# Mutating a nanobody against a Bacteroidota recombinase domain protein

The target is a Bacteroidota protein annotated as containing a resolvase/invertase-type recombinase catalytic domain; the sequence here may be just one domain of it.

Target sequence: MAINKYHQVGEIDNVRCSIVEQSIDSKRAEFLKSVLTLNGYEVVVAQKSDDAFDVGVTDLLFNIQMAIYGRYLKTKEGKVITPEEWKRMA

Starting nanobody: QVQLVESGGGLAKPGGSLRLSCVATGTDFKILYGGWYRQAPGKDRELVAEITRSGRTRYADSVKGRFTISRDDAKNAVYLQMSDLKSEDTAVYYCNIIVFIRRSRGYDIQDYWGQGTRVTVSS

The target's site spans helical residues S26, K27, A29, E30 and K33, strand residues V45, Q47 and F53, and loop residues E42, D50 and D51. Nanobody numbering is sequential along the chain. None of these binders has been made or assayed, and all structures and outcomes are computed.

Every mutation is in the nanobody. Each variant is built from and compared with the parent sequence, the best design so far, which changes only where stated.

1. Problem: In CDR2, T52 hydrogen-bonds to target D51, while R53 forms a salt bridge with target D50 and a backbone hydrogen bond to D51. What does T52G/R53I do?

Solution: Predicted affinity falls sharply, and the model finds no reliable binding mode. Removing both a hydroxyl and a positive charge probably leaves this acidic loop poorly matched, though the two effects cannot be separated.

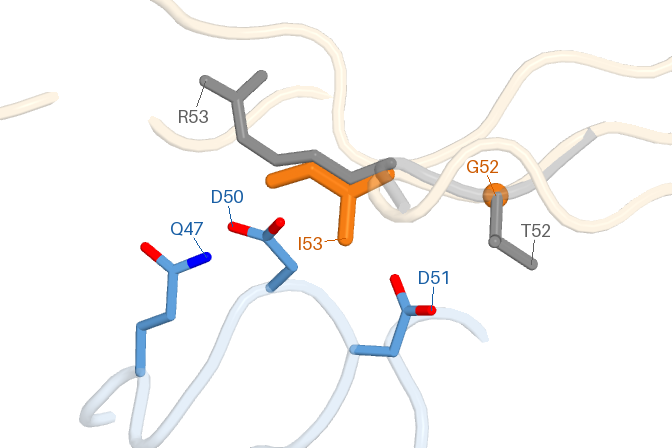
T52G/R53I overlaid on the parent's pose near target Q47, D50 and D51, with old side chains gray, new ones orange and target residues blue. Throughout, dashed lines are the polar contacts of just the one model drawn; a bond that most other predictions lack is treated as absent in the text.

2. Problem: G106 in CDR3 only grazes target D13. How does G106S fare?

Solution: It is strongly disfavored by the calculation, with no dependable pose. So faint a contact does not explain this; the loop may need glycine's backbone freedom.

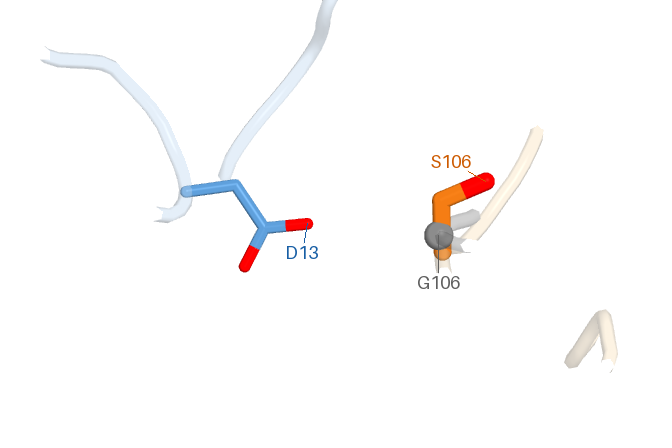
G106S with target D13.

3. Problem: S54 in CDR2 hydrogen-bonds to target D51 through both backbone and side chain. What follows from S54D?

Solution: Predicted binding is much weaker, and the nanobody's placement becomes uncertain. Aspartate likely replaces a hydrogen-bond donor with a charge that target D50 and D51 repel.

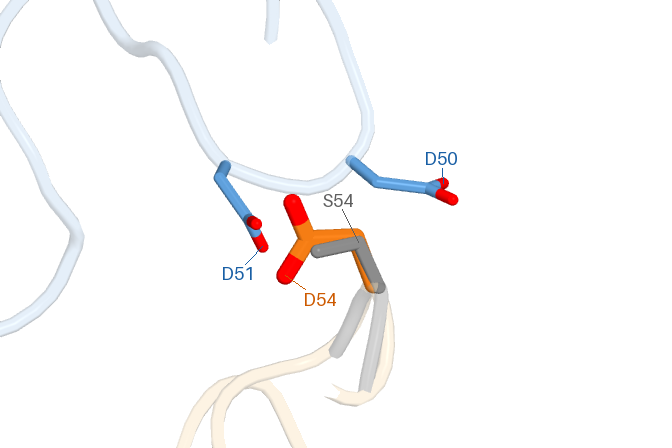
S54D overlaid on the parent's pose near target D50 and D51.

4. Problem: Y107 in CDR3 brushes target D13. What is the effect of Y107R?

Solution: Predicted affinity rises, and the variant becomes the parent sequence. R107 forms a salt bridge with target D13, suggesting that a long, positive side chain makes better use of this acid.

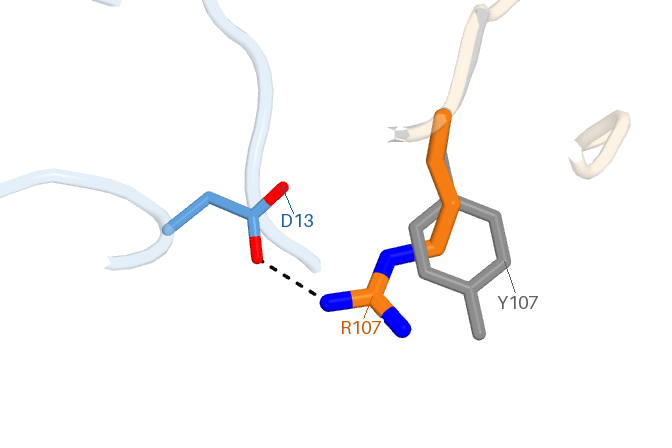
Y107R with target D13.

5. Problem: R107 now pairs with target D13. What happens with R107D?

Solution: The variant is far less likely to bind, by the model, and has no trustworthy pose. Reversing the charge presumably turns attraction to target D13 into repulsion.

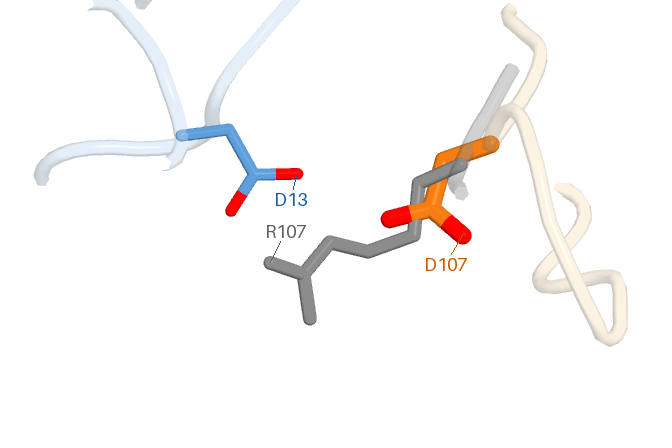
R107D with target D13.

6. Problem: Y33 in CDR1 rests against target K27, and D111 in CDR3 lies against the like-charged target E30. How does Y33D/D111Y compare?

Solution: The pair is predicted to be very damaging, leaving no well-defined complex. Losing the ring beside target K27, adding bulk beside target E30, or both may outweigh any relief of repulsion.

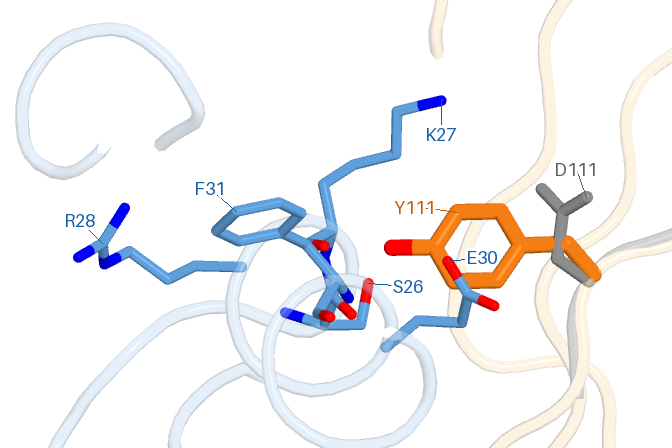
D111Y overlaid on the parent's pose near target S26, K27, R28, E30 and F31.

7. Problem: I109 in CDR3 nestles among target S26, A29, E30, K33 and V45. What does I109Y do?

Solution: Predicted affinity falls steeply, and no convincing pose emerges. Tyrosine is probably too large for the space that isoleucine fills between helix and strand.

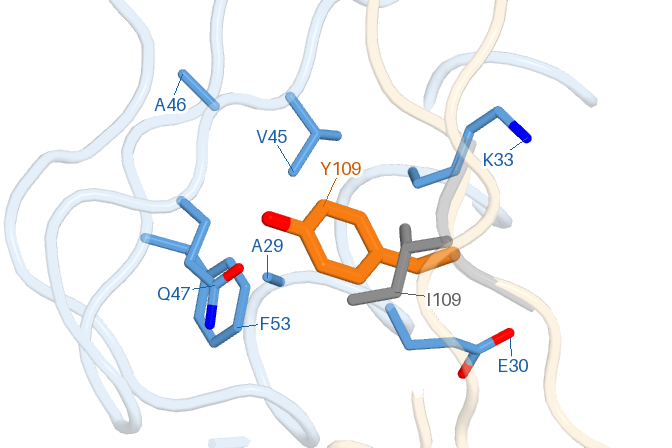
I109Y overlaid on the parent's pose near target A29, E30, K33, V45 and F53.

8. Problem: Y33 contacts target K27, and F100 in CDR3 covers target V45 and Q47. What comes of Y33N/F100D?

Solution: The calculation strongly disfavors it and cannot place the nanobody with confidence. Two aromatic rings give way to small polar groups, so lost packing is a plausible cause at either position.

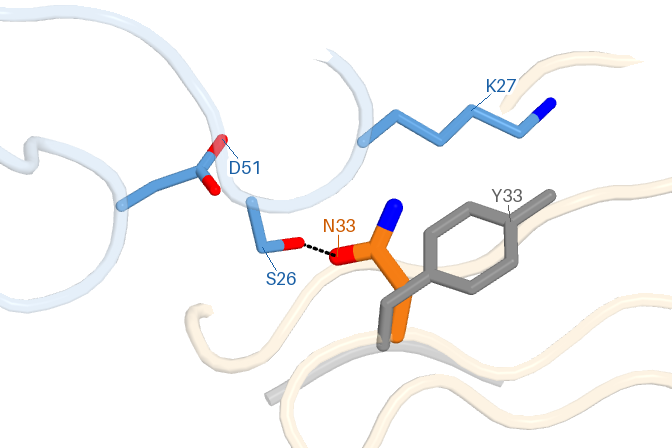
Y33N with target S26, K27 and D51.

9. Problem: Y33 and the CDR3 residue I98 both lean on target K27, and I98 also meets target S26 and E30. How does Y33Q/I98V fare?

Solution: Predicted binding is far weaker, with no settled pose. Both mutations may thin the packing against the helix. Y33 is never changed alone, so its share of the loss is unknown.

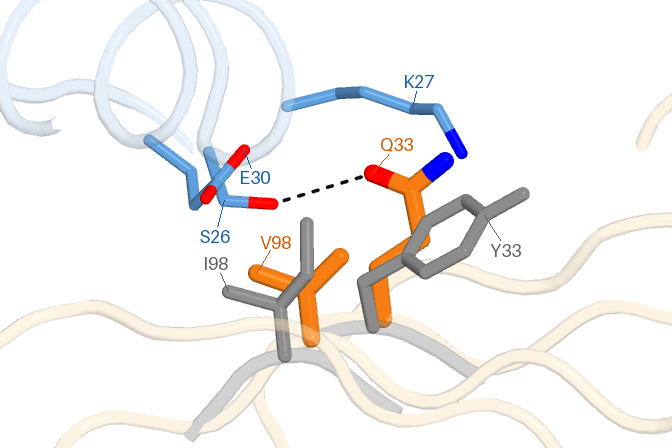
Y33Q/I98V with target S26, K27 and E30.

10. Problem: D108 in CDR3 forms a salt bridge with target K33. What is the effect of D108T?

Solution: The calculation favors it, and it joins the parent sequence. T108 only skims target K33 and V45, but binder I109 gains a backbone hydrogen bond to K33. Target K27 loses its hydrogen bond to binder N96, pairs with binder E50 and comes near the like-charged binder R58. The gain may come from this resettling of the interface.

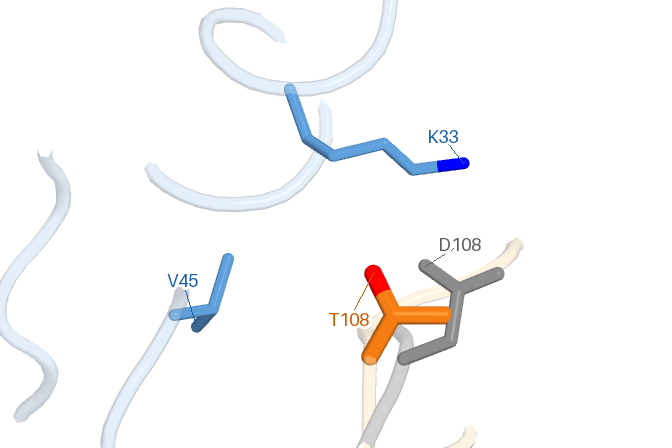
D108T with target K33 and V45.

11. Problem: I109 fills its niche between the target's helix and strand, and both its backbone and neighboring Q110 hydrogen-bond to target K33. What does I109E/Q110D do?

Solution: Predicted affinity drops greatly, and the pose is unresolved. Burying a carboxylate near target A29, E30 and V45 is a likely cost, although this variant isolates neither mutation.

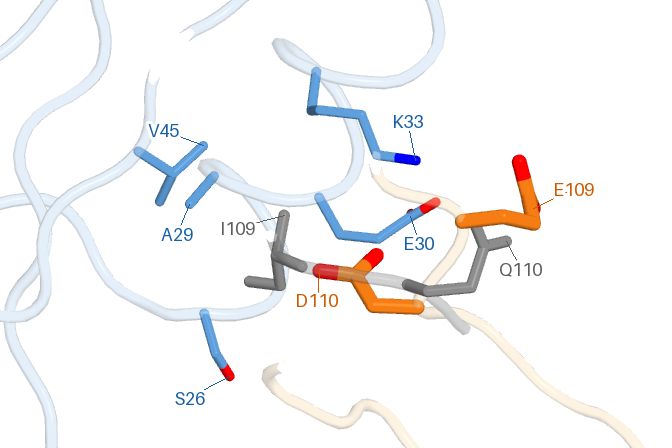
I109E/Q110D overlaid on the parent's pose near target S26, A29, E30, K33 and V45.

12. Problem: F100 lies over target V45 and Q47, while R107, in the current parent, just reaches target V45. What follows from F100G/R107S?

Solution: This variant is much less likely to bind, by the model. G100 makes no lasting contact, and S107 forms a backbone hydrogen bond to target D13. Binder L32 leaves target S26, and target K27 swaps binder E50 and R58 for N96. The missing ring may matter most, but the arginine is lost too.

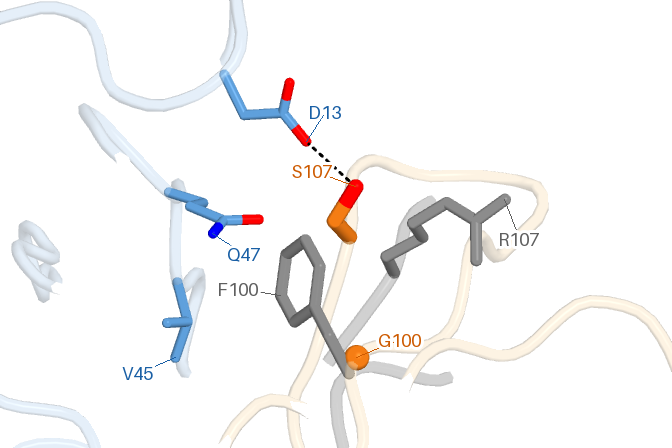
F100G/R107S with target D13, V45 and Q47.

13. Problem: I109 sits against target S26, A29, E30, K33 and V45. How does I109D compare?

Solution: It is predicted to be severely damaging, and no credible binding mode remains. Together with the tyrosine and glutamate variants, this suggests a niche that needs a nonpolar side chain of moderate size.

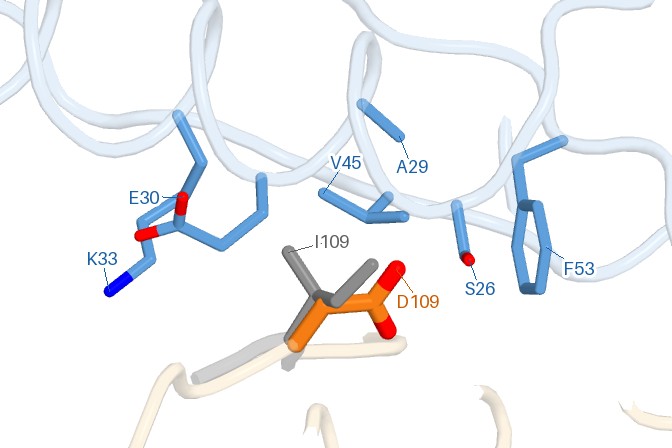
I109D overlaid on the parent's pose near target S26, A29, E30, K33, V45 and F53.

14. Problem: Q110 hydrogen-bonds to target K33, and D111 presses close to target E30. What does Q110D/D111G do?

Solution: Predicted binding is stronger, and both mutations enter the parent sequence. D110 forms a salt bridge with target K33, while G111 scarcely meets target E30. Target K27 again trades binder E50 and R58 for N96. Moving the negative charge from beside a glutamate to beside a lysine plausibly helps, though neither mutation can be credited alone. Q110D also appears in variant 11, which points to I109E as the trouble there.

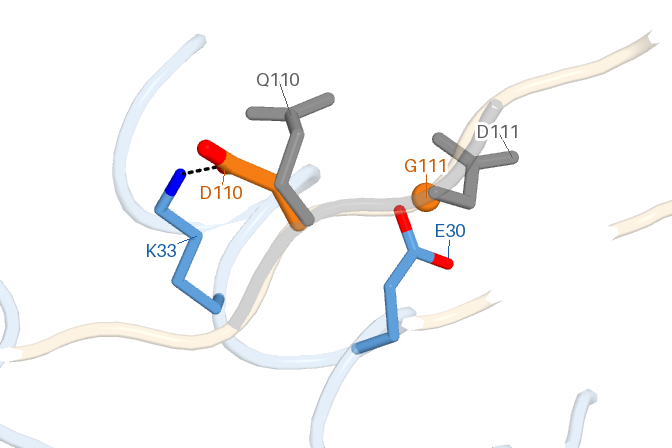
Q110D/D111G with target E30 and K33.

15. Problem: F100 still covers target V45 and Q47. What happens with F100D alone?

Solution: Predicted affinity falls a long way. D100 makes only glancing contact with target Q47, and binder I109 loses its packing against target S26 and K33. The ring appears both to cover the strand and to help seat the rest of CDR3, consistent with variants 8 and 12.

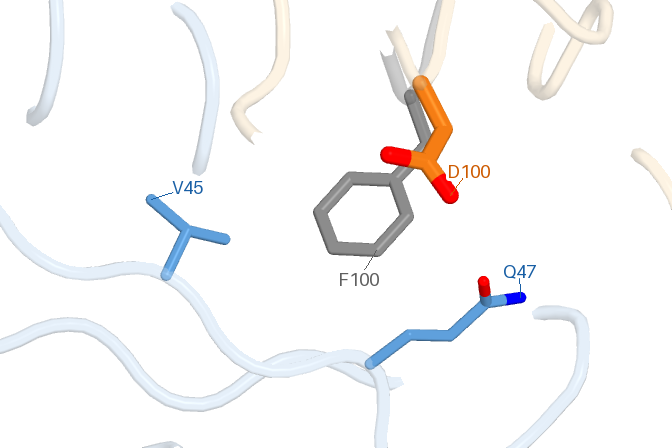
F100D with target V45 and Q47.

16. Problem: T52 hydrogen-bonds to target D51. What is the effect of T52I?

Solution: Predicted binding is weaker. I52 lies against target D51 without the hydrogen bond, and binder R53 loses its contacts with target D50 and D51, including the salt bridge. The threonine hydroxyl probably helps hold CDR2 against this loop, which also fits variant 1.

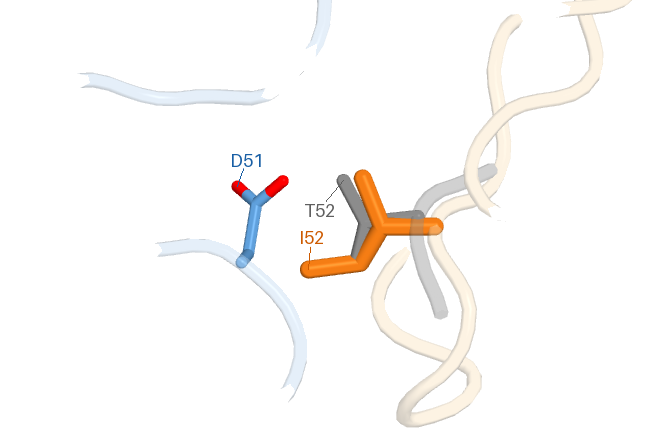
T52I with target D51.

17. Problem: T108 now rests against target K33. How does the reversion T108D fare?

Solution: It is disfavored by the calculation, even though D108 regains its salt bridge with target K33. The contacts do not explain why, but threonine is preferred here both with and without binder D110 nearby.

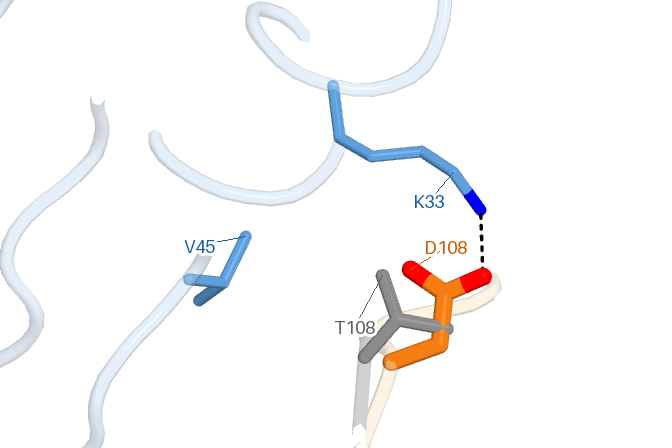
T108D with target K33 and V45.

The best design is variant 14, carrying Y107R/D108T/Q110D/D111G. Its modelled interface is confident, and its predicted binding is far stronger than that of the starting nanobody.

Final sequence: QVQLVESGGGLAKPGGSLRLSCVATGTDFKILYGGWYRQAPGKDRELVAEITRSGRTRYADSVKGRFTISRDDAKNAVYLQMSDLKSEDTAVYYCNIIVFIRRSRGRTIDGYWGQGTRVTVSS

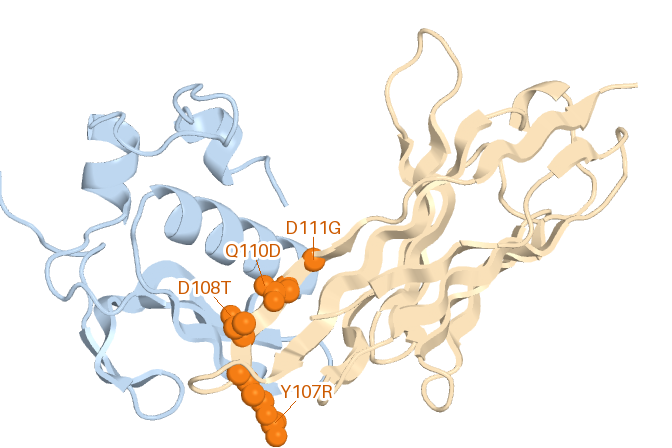
The final complex, with the target pale blue, the binder pale orange and side chains that differ from the start as orange spheres.

Against this target, the predictions favor a nonpolar core in CDR3: isoleucine at binder position 109, between the helix and target V45, and an aromatic ring at 100, over target V45 and Q47. Binder Y33 and I98, both against target K27, seem worth keeping, although they are changed only in combinations. At the acidic D50 and D51 loop of the target, the predictions favor the hydroxyls of binder T52 and S54, with positive R53 between them.

Around target K33 and E30, the favored arrangement is threonine at binder position 108 and the pair D110 and G111. Glycine is preferred to serine at 106. Arginine is favored at 107, though its salt bridge with target D13 does not persist in the final model.

The calculations argue against acids at binder positions 54, 100, 107, 108 and 109, a bulky ring at 109, and loss of the hydroxyl at 52. As position 108 shows, a salt bridge is no guarantee of stronger predicted binding.